Nanobody changes against a EutN/CcmL family microcompartment protein

The target was a EutN/CcmL family microcompartment protein from Bacillota.

Target sequence: MKIARVVGTVVCVQKEAALQGIKLMVMQPLDAALRADGPLYIAADGTGQAGRGDTVVVVHKGDAPLAFARDGVPVDASIIGIVDESSIQQLLMASAMEG

Starting nanobody, numbered sequentially along the chain: QVQLVESGGGLVQAGGSLRLSCAASGRTENVVFVGWFRQAQGKEREFVATIIWGGGTTYYTNSVKGRFTISRDDATNTVYLQMNSLKPEDTAIYYCAALEVSDEVRPQLAEQYNYWGQGTQVTVSS

All structures and binding effects described here were predicted by computation, and none was measured.

Mutant 1. Binder Tyr59 to Trp and Arg106 to Thr replaced side chains that lay against target Cys12 and Val11, respectively. The mutant was about level with the starting design by the score and was not kept. Trp59 still covered Cys12, while Thr106 touched Val11 and Val13 and hydrogen-bonded to the Val11 backbone, without evident net benefit.

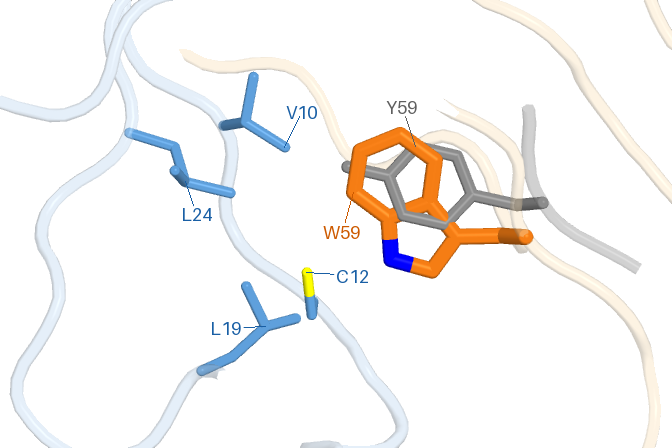
Tyr59 to Trp near target Val10, Cys12, Leu19 and Leu24, with the old side chain gray, the new one orange and target residues blue. The close-ups each come from a single predicted structure, whose polar contacts are dashed; a bond that most other predictions lack is treated as absent in the text.

Mutant 2. Binder Val101 to Phe was paired with Arg106 to Tyr. In CDR3, Val101 had nestled against target Val7, Val26 and Leu40, and Arg106 against Val11. A weaker binder was expected, so the starting design stayed. Tyr106 retained Val11, but Phe101 reached only Val7, and binder Gly54 lost its backbone hydrogen bond with Leu40. The ring may have been too large for this hydrophobic patch, though neither change was tried alone.

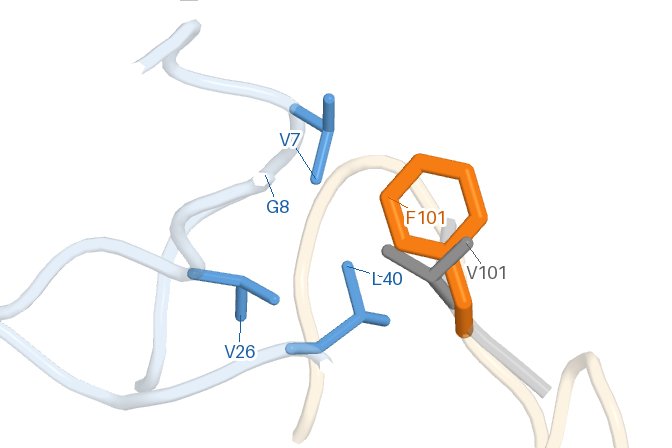
Val101 to Phe among target Val7, Gly8, Val26 and Leu40.

Mutant 3. Binder Arg106 to Thr was tried by itself, removing the long side chain on target Val11. The score was essentially unchanged, and the mutant was set aside. Thr106 hydrogen-bonded to the Val11 backbone and binder Lys65 gained a salt bridge with target Glu16, but binder Gln108 lost its bond to the Val13 backbone. These effects may have cancelled.

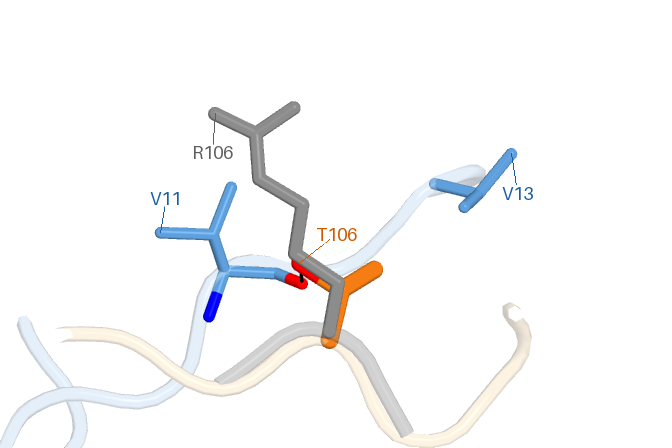
Arg106 to Thr beside target Val11 and Val13.

Mutant 4. Binder Glu29 to Ser shortened a CDR1 residue that only grazed target Leu40. Predicted binding was much the same, and the starting design remained. Ser29 was equally peripheral, suggesting that the charge here contributed little.

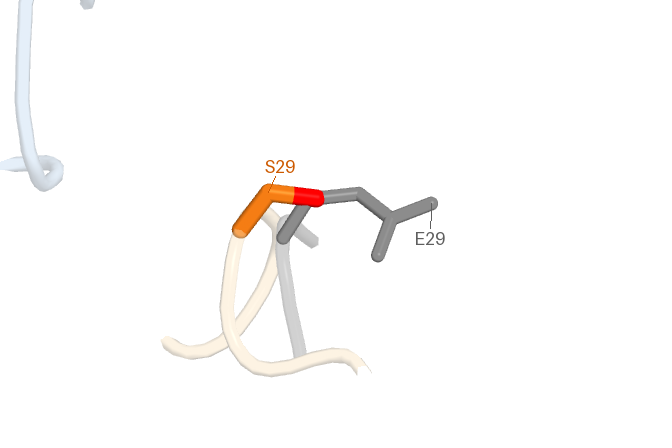
Glu29 to Ser, with no target residue near enough to be drawn.

Mutant 5. Binder Phe33 to Tyr came with Gly56 to Asp. Phe33 had rested on target Val10, while Gly56, in CDR2, had hardly reached Asp76. This mutant was expected to be a stronger binder and became the best design so far. Tyr33 lay on Ile42 instead, and the Asp56 backbone hydrogen-bonded to Asp76. Neighbouring binder Thr57 gained bonds to Asp76 and contact with Val75, although Gln108 lost its bond to Val13. Closer engagement of CDR2 plausibly helped, but the two changes could not be separated.

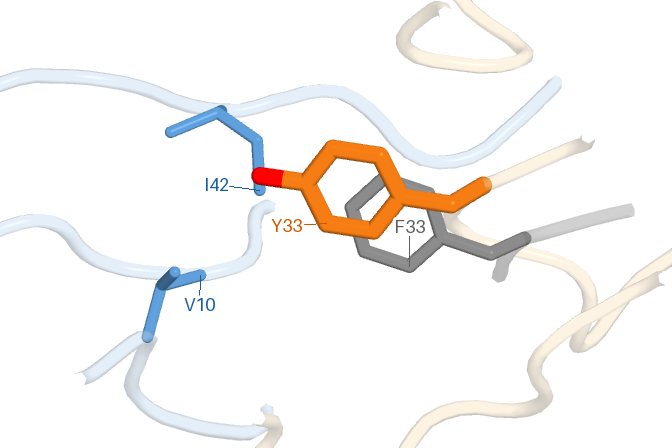
Phe33 to Tyr near target Val10 and Ile42.

Mutant 6. Binder Ile52 to Ser removed a branched CDR2 side chain from target Tyr41 and Ile42. By the score it was superior to mutant 5, and it was carried forward. Ser52 scarcely met Ile42, but binder Thr57 moved onto that residue, giving up Pro74, Val75 and one hydrogen bond to Asp76. Binder Asp56 also came near the like-charged Asp76. These contacts did not readily explain the gain; perhaps the smaller residue relieved crowding.

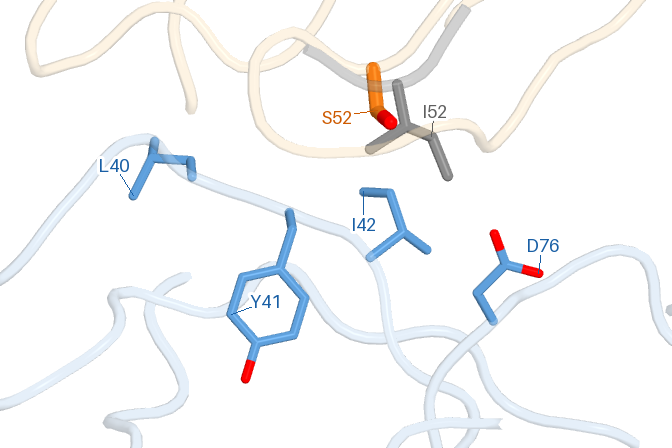
Ile52 to Ser near target Leu40, Tyr41, Ile42 and Asp76.

Mutant 7. Binder Glu104 to Asp and Pro107 to Leu altered CDR3 residues lying on target Val11 and Val10, respectively. The result was inferior to the best design so far by the score and was dropped. Asp104 kept Val11 and added a hydrogen bond to Thr9, but Leu107 only brushed Val10, and binder Thr57 shifted from Ile42 back to Pro74 and Val75. Losing proline's packing and backbone rigidity was one possible cause.

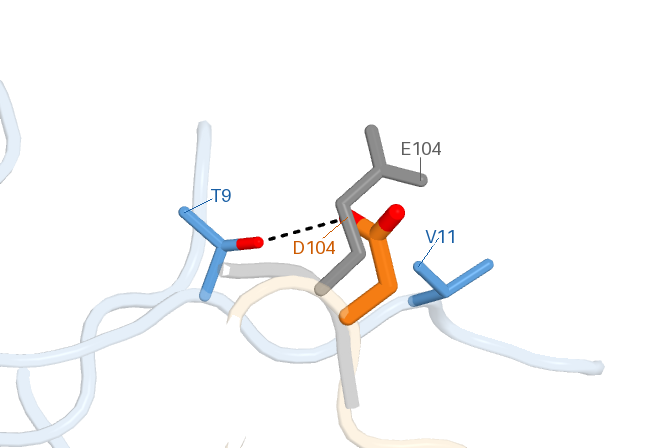
Glu104 to Asp beside target Thr9 and Val11.

Mutant 8. Binder Glu29 to Phe was combined with Arg106 to Thr. The glutamate had made only glancing contact with target Leu40, and the arginine had lain on Val11. A far weaker binder was predicted, leaving mutant 6 in place. No reliable binding arrangement emerged. Since Thr106 and a small residue at 29 had each been tolerated earlier, the bulky Phe29 was the likelier cause.

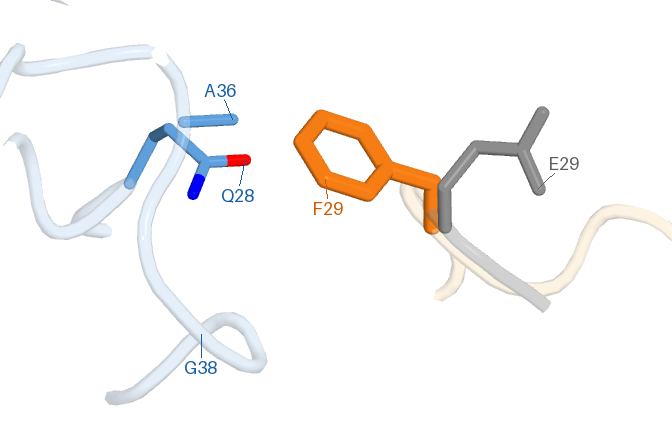
Glu29 to Phe near target Gln28, Ala36 and Gly38.

Mutant 9. Binder Val105 to Ile accompanied Gln112 to Lys. Val105 had formed backbone hydrogen bonds with target Thr9 and Val11, whereas Gln112 had no lasting target contact. The pair was expected to be a weaker binder and was discarded. Ile105 preserved both bonds and touched Val10 and Val26, Lys112 stayed clear of the target, and binder Gln108 regained its bond to Val13. The contacts left the decline unexplained.

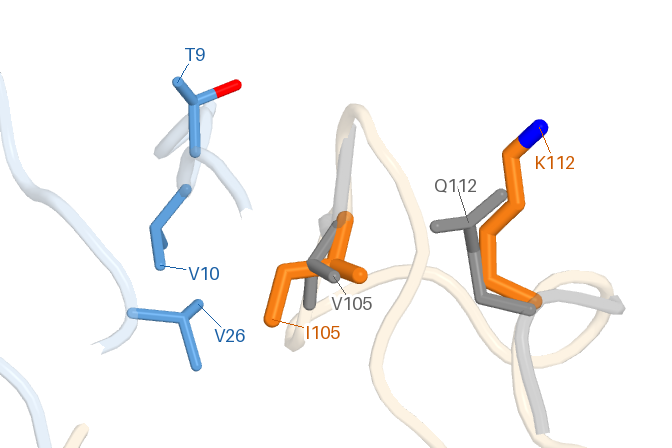
Val105 to Ile and Gln112 to Lys, with target Thr9, Val10 and Val26.

Mutant 10. The changes were binder Ser102 to Trp and Asp103 to Tyr. Ser102 had skimmed target Val7, Gly8 and Thr9; Asp103 had bonded to Thr9 through its backbone and formed a salt bridge with Arg52. The mutant was far inferior by the score and was not kept. It could not be placed on the target with confidence. Tyrosine could not supply the negative charge, and two large rings may have obstructed backbone pairing with the target strand.

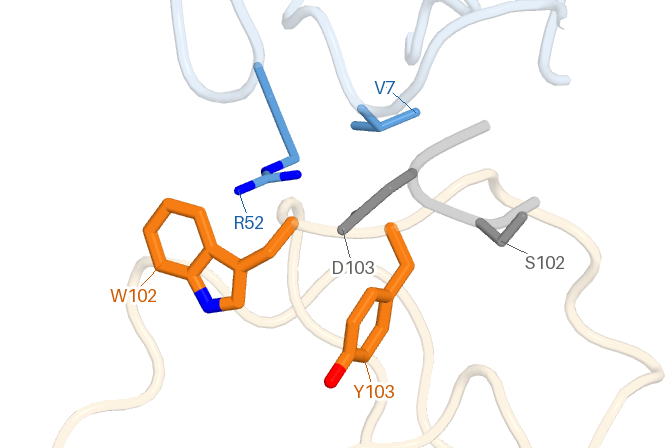
Asp103 to Tyr and Ser102 to Trp near target Val7 and Arg52.

Mutant 11. Binder Tyr33 to Phe restored the original residue, alongside Arg106 to Thr. Tyr33 had contacted target Ile42, and Arg106 had contacted Val11. Expected to be a stronger binder than mutant 6, this became the best design so far. Phe33 stayed on Ile42, and Thr106 hydrogen-bonded to the Val11 backbone. Binder Trp53 gained contact with Pro39, Thr57 gained two bonds to Asp76, and the close approach of Asp56 to that like charge disappeared. Thr106 alone had been neutral in the starting design, so the gain may have come from removing the hydroxyl beside hydrophobic Ile42, or from the combination.

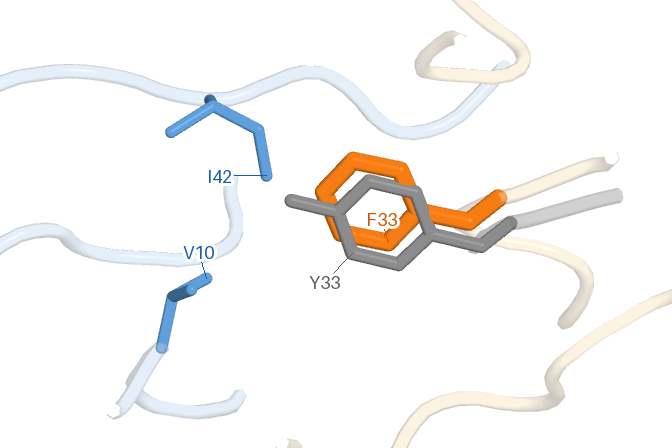
Tyr33 to Phe near target Val10 and Ile42.

Mutant 12. Binder Phe33 to Met and Tyr59 to Phe replaced the rings on target Ile42 and Cys12, respectively. The score hardly moved, and mutant 11 was retained. Both new side chains kept those partners, suggesting some latitude among large hydrophobic residues. Binder Ser52 gained contact with Ile42, while the Trp53 contact and Thr57 bonds just acquired were lost.

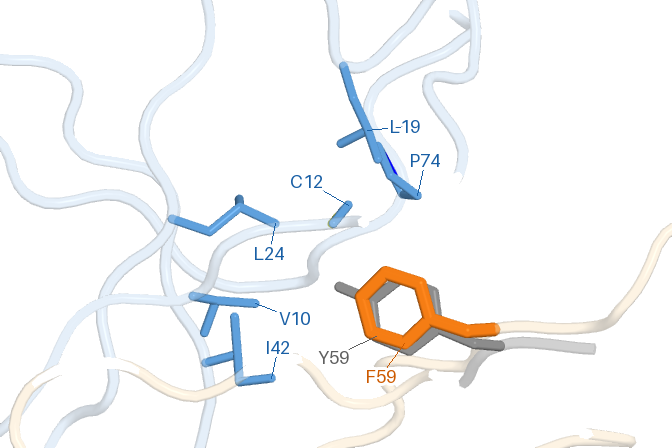
Tyr59 to Phe among target Val10, Cys12, Leu19, Leu24, Ile42 and Pro74.

Mutant 13. Binder Val32 to Met was made with Asp56 to Leu. Val32 had sat against target Val26 and Leu40, and the Asp56 backbone had bonded to Asp76. The mutant was expected to be a much weaker binder and was dropped. No dependable complex was obtained. Methionine may have overfilled the space at Val26, or leucine may have suited the polar site poorly.

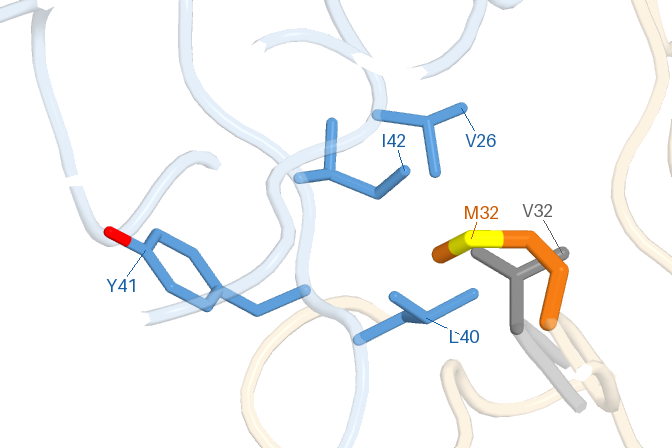
Val32 to Met near target Val26, Leu40, Tyr41 and Ile42.

Mutant 14. Binder Val31 to Met and Pro107 to Ile changed a residue at the fringe of target Leu40 and one resting on Val10. The score put this mutant below the best design so far, which stayed. Met31 remained marginal, while Ile107 touched Cys12 and made a backbone bond with Val11. However, binder Val32 lost Leu40, Trp53 lost Pro39, and Thr106 lost its hydrogen bond. As in mutant 7, proline may have been holding the loop in a useful shape, though again another change was present.

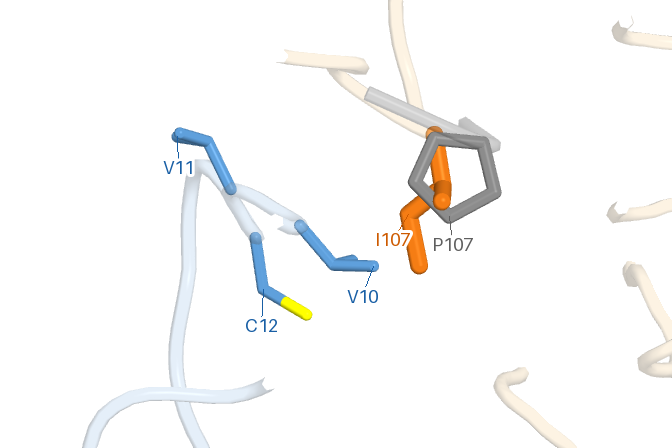
Pro107 to Ile beside target Val10, Val11 and Cys12.

Mutant 15. Binder Phe33 to Leu was joined by Asp56 to Trp. Phe33 had covered target Ile42, and Asp56 had made its backbone bond to Asp76. A weaker binder was expected, and neither change was kept. Trp56 preserved the bond and lay against Asp76, but Leu33 barely reached Ile42, which binder Ser52 now touched. Poorer packing at 33 was a plausible cause, as was a large ring beside a charged residue.

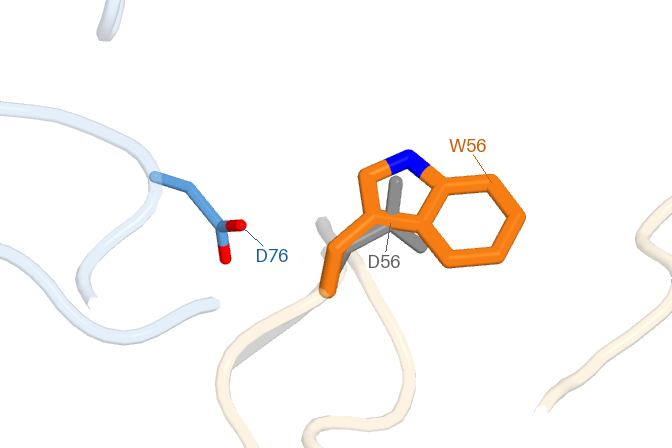
Asp56 to Trp beside target Asp76.

Mutant 16. Binder Asn30 to Asp added a charge to a CDR1 residue in faint contact with target Leu40. It was comparable to mutant 11 by the score and was not adopted. Asp30 remained at the edge, where the charge apparently mattered little.

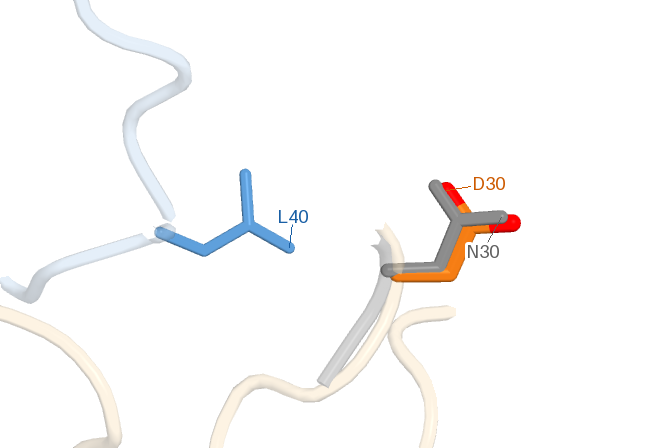
Asn30 to Asp near target Leu40.

Mutant 17. Binder Phe33 to Glu and Leu109 to Tyr replaced residues that had lain on target Ile42 and grazed Val13, respectively. The mutant was far inferior by the score and was discarded. The nanobody shifted position, Glu33 hardly met Ile42, Tyr109 found no stable partner, and binder Thr57 lost its backbone bond to Asp76. Placing a charge against a hydrophobic surface was the likelier problem, although it was not isolated.

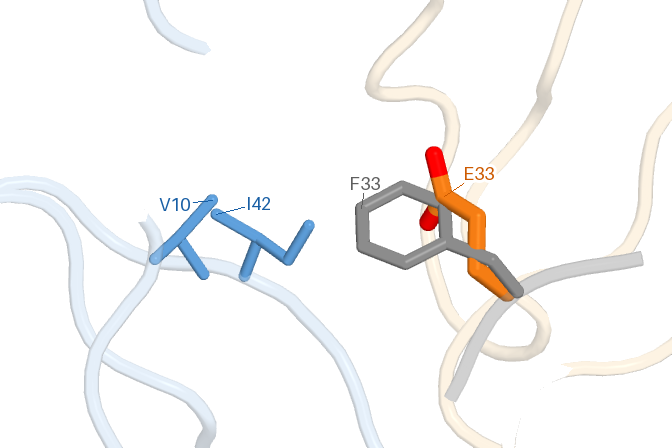
Phe33 to Glu near target Val10 and Ile42.

Mutant 11 was the best overall, carrying Ile52 to Ser, Gly56 to Asp and Arg106 to Thr. It was expected to be a far stronger binder than the starting design, and its interface was predicted with confidence.

Final sequence: QVQLVESGGGLVQAGGSLRLSCAASGRTENVVFVGWFRQAQGKEREFVATISWGGDTTYYTNSVKGRFTISRDDATNTVYLQMNSLKPEDTAIYYCAALEVSDEVTPQLAEQYNYWGQGTQVTVSS

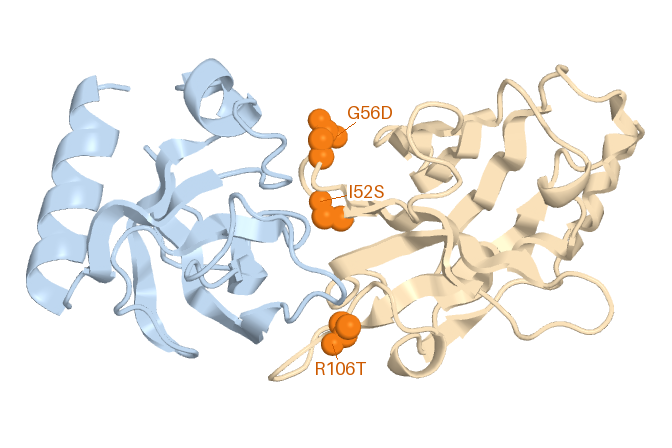
The final complex, with the target pale blue, the binder pale orange and side chains differing from the start as orange spheres.

The predictions favored a CDR3 that paired with the target backbone at Thr9 and Val11, through binder Asp103 and Val105, with Asp103 also meeting target Arg52. Binder Thr106 and Gln108 added hydrogen bonds along that stretch, and Pro107 rested on Val10. Compact hydrophobic residues at binder 32 and 101 suited target Val26 and Leu40. Phenylalanine, or possibly methionine, at binder 33 suited Ile42, and an aromatic residue at 59 suited Cys12. In CDR2, the favored arrangement had a small serine at 52, Gly54 bonded to the Leu40 backbone, and Asp56 and Thr57 bonded to target Asp76.

The predictions disfavored mutants with added bulk at binder 29, 32 or 101 to 103, a charge at 33, large hydrophobic residues at 56, or a replacement for Pro107. Each of these cautions came from paired changes, so individual blame remained uncertain.